The target is the FAD assembly factor SdhE from Chromatiaceae, with the sequence: MSVACDEDRQLQRLRWQCRRGMLELDLLLAGFLEQGYGDLDEDARRQFERLLGYPDQVIHDWLMQQAVPADAALRDLVARVLAVVVPPSPPD

The starting design is an 86-residue minibinder: PSRREKRRQEKKLRRKLKKILKSKKSEKDKVKAGNDLFDEYKDYFEDEKIARLKAWFKRLVNMAKNPKKMRIAIVLLKLGLPMLVQ

The site combines a helical stretch of the target bearing L23, E24, L27 and L28, the segment from M64 to Q66, and a loop around V86 and P87. The binder meets this largely hydrophobic surface with its third helix (W56, R59 and M63) and its fourth (K69, R71, I72, V75, L76, L79 and M83). All structures and outcomes described here are computed by a structural model, and none has been verified by experiment. Replacements are always in the binder, and each variant is made from, and compared with, the best design so far.

The first variant combines W56F and M83K. In the starting design, W56 rests on the target's L23 and M83 on its L27. Our model suggests that the pair enhances recognition of the target, and both replacements are carried forward. F56 reaches L27 as well as L23, while K83 only grazes L27. Elsewhere, the binder's R71 loses its packing and backbone hydrogen bond with the target's V86, and I72 leaves the target's Q65. The smaller ring may fit the leucines better, and lysine may suit the edge of the interface, but their contributions cannot be separated.

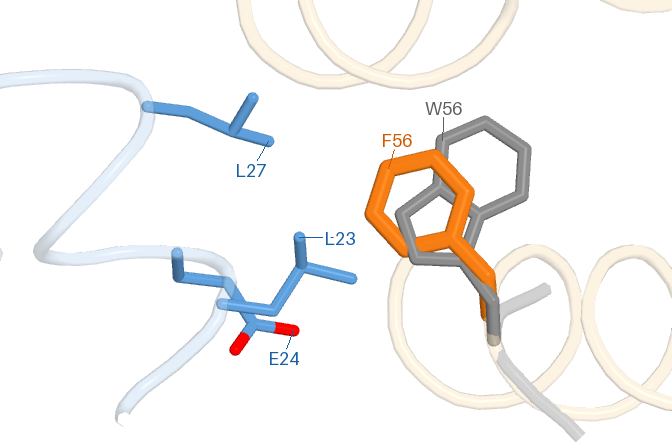
W56F beside target residues L23, E24 and L27, with the old side chain in gray, the new one in orange and the target's residues in blue. Throughout, dashed lines are the polar contacts of just the one model drawn; the text counts only contacts that most of the models share.

L79V shortens a fourth-helix leucine that lies against the target's L27. If the binder undergoes this replacement, its complex is expected to form far less readily. The model finds no reliable placement for the variant. Valine branches close to the backbone and is less comfortable in a helix, which may matter here as much as its shorter reach.

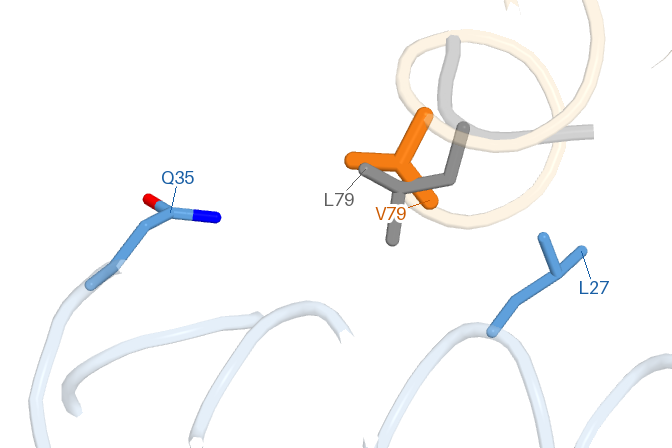
L79V with target residues L27 and Q35.

R59K exchanges one positive side chain for another where the third helix forms a salt bridge with the target's E24. All told, this variant is predicted to bind more weakly. K59 still makes the salt bridge, so the contacts alone do not explain the loss. Arginine's broad guanidinium group may hold the carboxylate in a better geometry than lysine's single amino group.

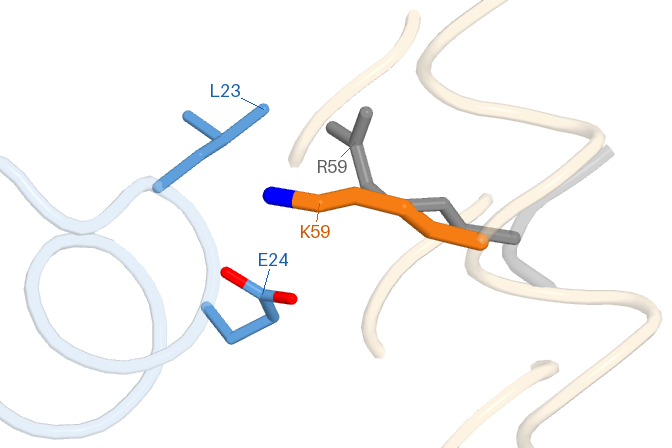
R59K with target residues L23 and E24.

The next variant pairs K69F with I72K. K69 only brushes the target's M64 and Q66, whereas I72 packs against its V86. The predicted consequence is weakened binding. The binder shifts, bringing F69 against the target's Q65 and K72 against Q65 and V86. Its R59 adds packing on E24 and its N62 gains a hydrogen bond to Q66, but L76 loses E24 and L27, and L79 also leaves L27. The new contacts apparently fail to make up for the loosened hold on the target's helix.

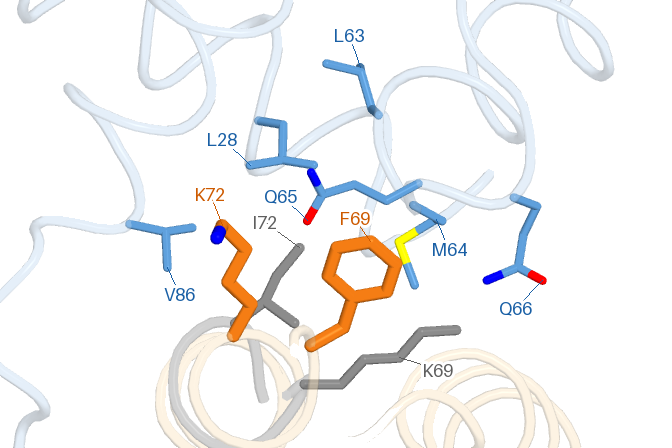
K69F and I72K with target residues L28, L63, M64, Q65, Q66 and V86.

L76K puts a charge in the middle of the fourth helix, where leucine sits against the target's E24, L27 and L28. In the model, this appears to impair binding severely, and no dependable arrangement of the complex emerges. Although lysine could in principle pair with E24, burying its charge beside the target's leucines probably costs too much.

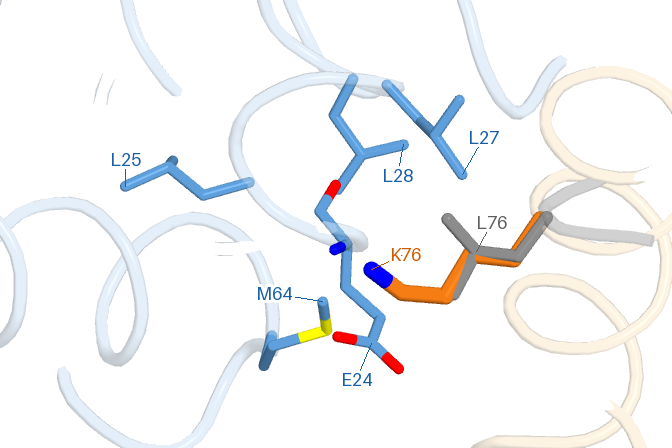
L76K with target residues E24, L25, L27, L28 and M64, the two binders being superposed.

R71F and L76F introduce aromatic rings together. R71 hydrogen-bonds to the backbone of the target's P87 and leans on P88, while L76 covers E24, L27 and L28. Our model suggests that the pair greatly hinders recognition, leaving the binder's position uncertain. Phenylalanine cannot supply arginine's hydrogen bond, and a ring at 76 may crowd its neighbors, but this variant cannot distinguish the two effects.

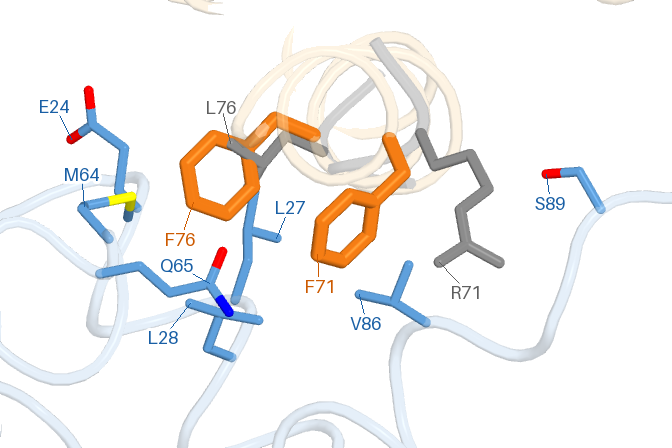
R71F and L76F with target residues E24, L27, L28, M64, Q65, V86 and S89.

L76V with G80F shrinks the side chain facing the target's E24, L27 and L28 and enlarges a glycine, one turn away, that just reaches L27. With these replacements, the complex is expected to form much less readily. No convincing binding mode is found. Valine may leave a gap, the ring may obstruct the approach of the target's helix, or both.

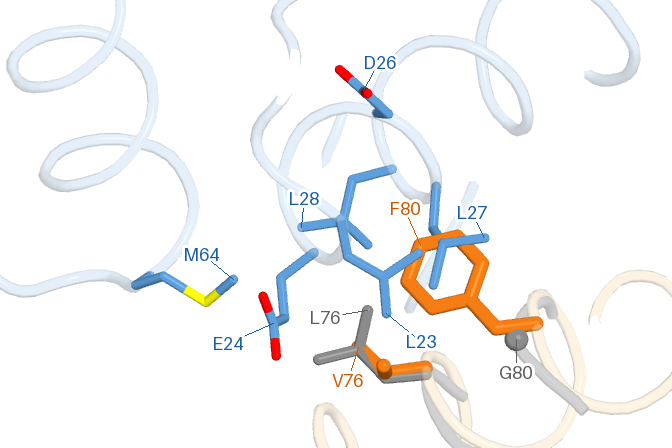
L76V and G80F with target residues L23, E24, D26, L27, L28 and M64, the two binders being superposed.

L76F returns, now accompanied by L79S. Both original leucines touch the target's L27, and L76 also meets E24 and L28. Taken together, the replacements give a variant predicted to bind about as well as the best design so far, which stays unchanged. F76 keeps the leucine's contacts and adds the target's M64, S79 scarcely reaches L27, and the binder's R71 regains its packing on V86. The larger residue may compensate for the smaller one. Phenylalanine at 76 is therefore tolerable in at least one setting, as is a short side chain at 79.

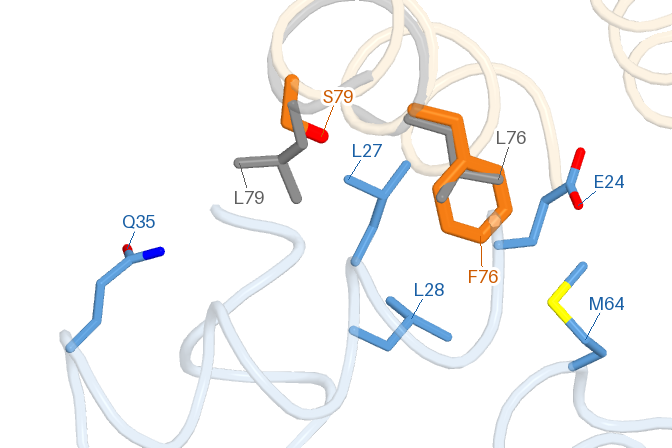
L76F and L79S with target residues E24, L27, L28, Q35 and M64.

M63Q replaces a third-helix methionine that lies against the target's M64 with a polar residue of similar length. The computed consequence is strengthened binding, and the replacement is kept. Q63 packs on M64 just as methionine does, so the contacts offer no clear explanation. An amide may simply be more at ease in a position partly open to water.

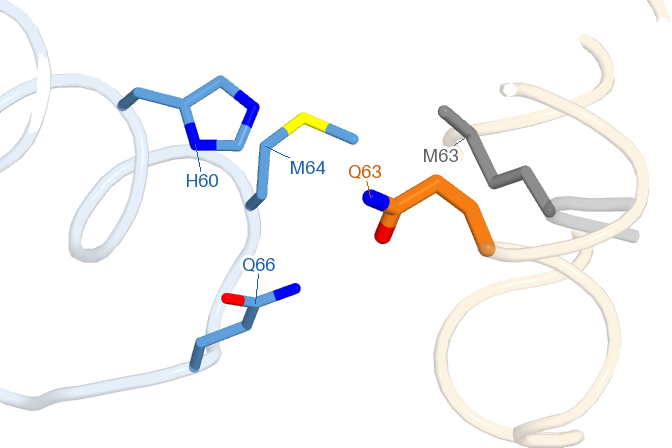
M63Q with target residues H60, M64 and Q66.

L76M alters the leucine that, in the updated design, touches the target's M64 as well as E24, L27 and L28. This appears to impair the modelled binding greatly, and the complex can no longer be placed with confidence. Since methionine is also hydrophobic and similar in size, those properties do not seem sufficient. The position may need the firmer shape of a branched or ring-shaped end.

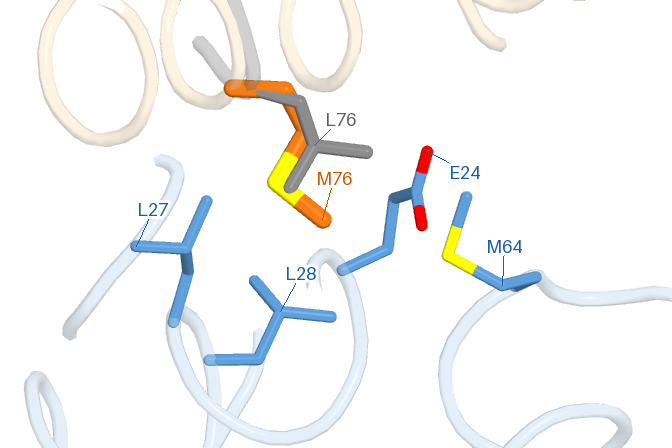
L76M with target residues E24, L27, L28 and M64.

I72M puts methionine one turn earlier, where isoleucine packs against the target's M64 and V86. Our model suggests that this enhances recognition, and the variant becomes the best design so far. M72 retains V86 and contacts the target's L28 in place of M64, while the binder's Q63 also loses M64. The longer, unbranched chain plausibly helps by bridging the target's helix and loop.

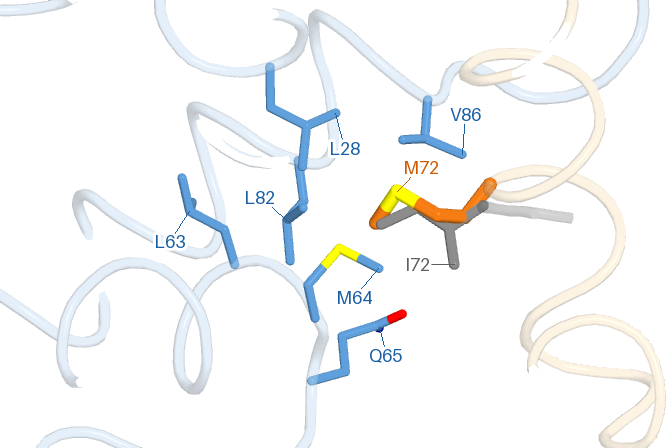
I72M with target residues L28, L63, M64, Q65, L82 and V86.

L76G removes the side chain that covers the target's E24, L27, L28 and M64. If the binder undergoes this replacement, the complex is predicted to form far less readily. The model settles on no trustworthy orientation. Glycine probably leaves a cavity at the center of the interface and may also loosen the helix.

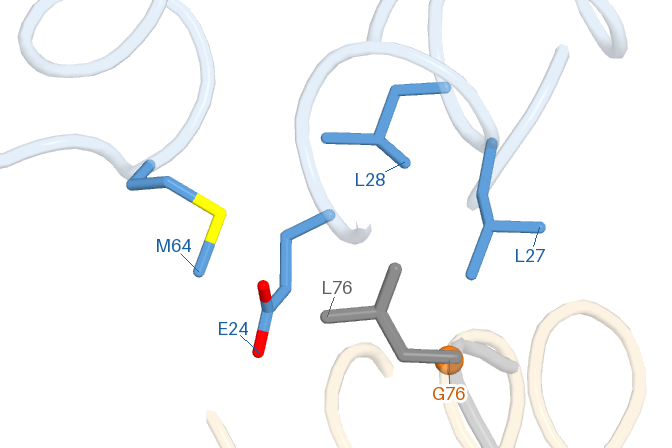
L76G with target residues E24, L27, L28 and M64, the two binders being superposed.

M72E places an acid where methionine spans the target's L28 and V86. All told, this variant is expected to bind much more weakly. The binder adopts a different orientation, with E72 against the target's L27. A carboxylate is likely hard to bury between nonpolar residues, in keeping with the loss seen when lysine occupies this position alongside K69F.

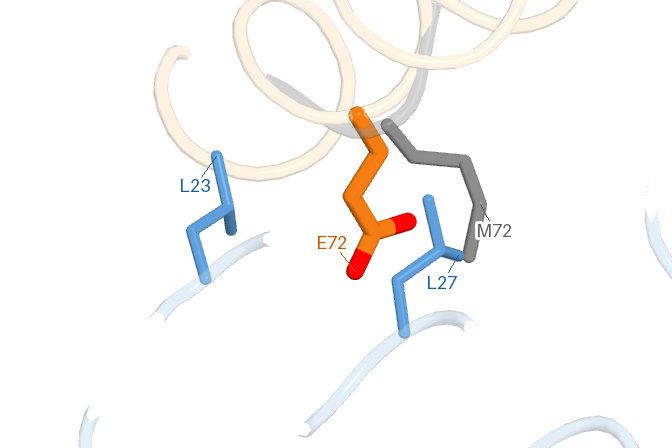
M72E with target residues L23 and L27, the two binders being superposed.

G80D and L84M act toward the end of the fourth helix, where G80 lightly touches the target's L27 and L84 rests on its L23. The predicted consequence is greatly weakened binding. The binder docks differently, with D80 hydrogen-bonded to the target's S89 and M84 making no consistent contact. Aspartate may be too large and too polar to sit by L27, although the change at 84 could also contribute.

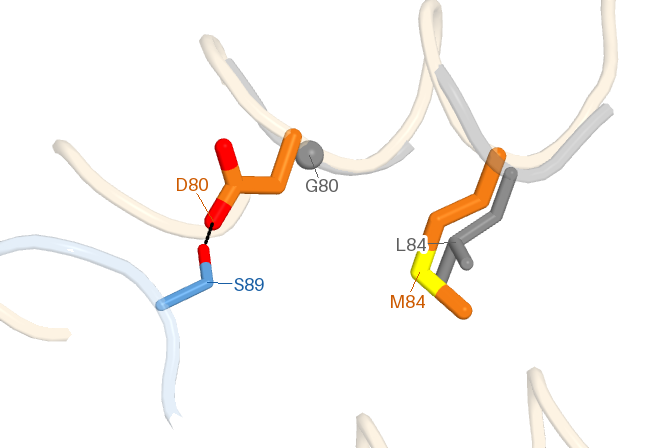
G80D and L84M with target residue S89, the two binders being superposed.

V75A and K78R lie on neighboring turns of the fourth helix. V75 packs against the target's V86, and K78 has no lasting contact with the target. The pair appears to improve the modelled binding, and both replacements are carried forward. A75 still touches V86, R78 hydrogen-bonds to the backbone of the target's V85, and the binder's L79 gains L28. Meanwhile, R71 loses its hydrogen bond to the target's P87, L76 leaves M64, and L84 leaves L23. Alanine may let the loop approach while arginine secures it, but neither replacement is tested alone.

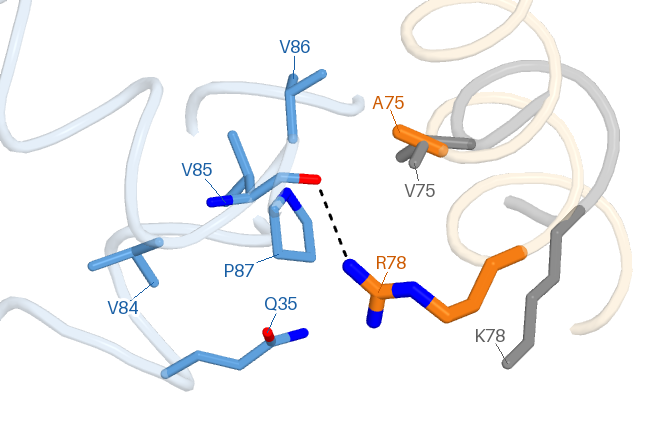
V75A and K78R with target residues Q35, V84, V85, V86 and P87.

K22H is combined with G80L. K22, on the first helix, makes no regular contact with the target, while G80 skims its L27. Our model suggests that this combination severely hinders recognition, and it yields no credible complex. Crowding at 80 is a reasonable suspicion, since phenylalanine, aspartate and leucine there all accompany large losses, though always alongside a second replacement.

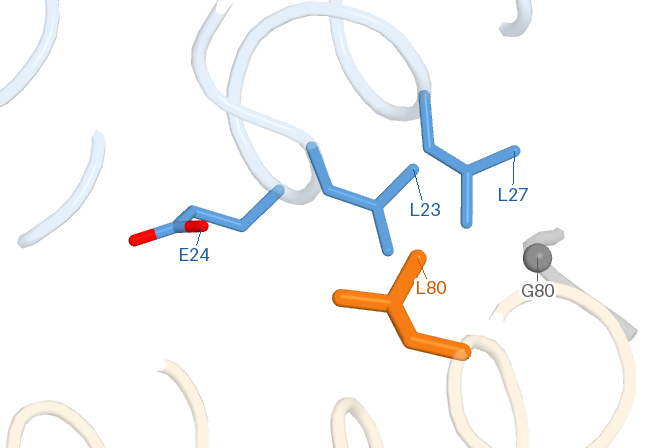
G80L with target residues L23, E24 and L27.

V85L enlarges a residue near the binder's C-terminus that has no stable contact with the target. With this replacement, the complex is expected to form about as readily, and the best design so far is retained. The binder's L85 likewise stays clear of the target. Its L76 regains the target's M64 and its K83 packs on L27, without evident benefit. The position probably lies outside the working interface.

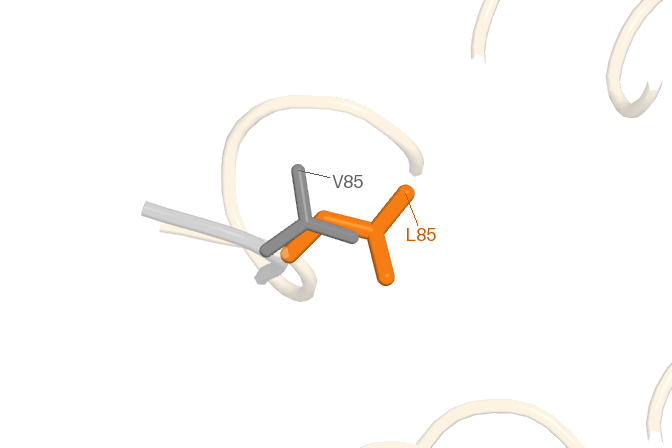
V85L, with no target residue near enough to be drawn.

The best design overall carries W56F, M63Q, I72M, V75A, K78R and M83K. It has a confidently modelled interface and is predicted to bind far better than the starting design. Its sequence is: PSRREKRRQEKKLRRKLKKILKSKKSEKDKVKAGNDLFDEYKDYFEDEKIARLKAFFKRLVNQAKNPKKMRMAIALLRLGLPKLVQ

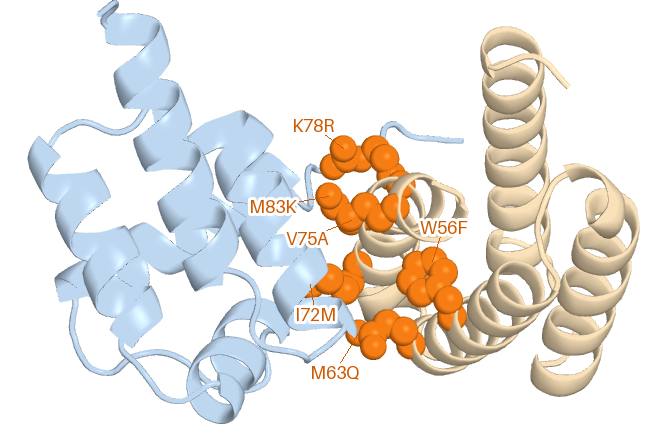
The final complex, with the target in pale blue, the binder in pale orange and the side chains that differ from the start as orange spheres.

For this target, the predictions favor a closely fitted nonpolar face over its L23, L27, L28 and V86. Leucine at binder position 76 forms the center, supported by leucine at 79 and phenylalanine at 56. Position 72 suits a long, flexible hydrophobic side chain, and in the final model its methionine reaches the target's L28, M64 and V86. Around this core, the predictions favor arginine at 59 to pair with the target's E24 and glutamine at 63. Along the target's loop, they favor alanine at 75 together with arginine at 78, which bonds to the V85 backbone, while the binder's R71 rests on V86 and P88.

The same predictions argue against charge at binder positions 72 and 76, methionine or very small residues at 76, valine at 79 and lysine at 59. Glycine is the safest choice at 80, although that evidence comes only from paired replacements.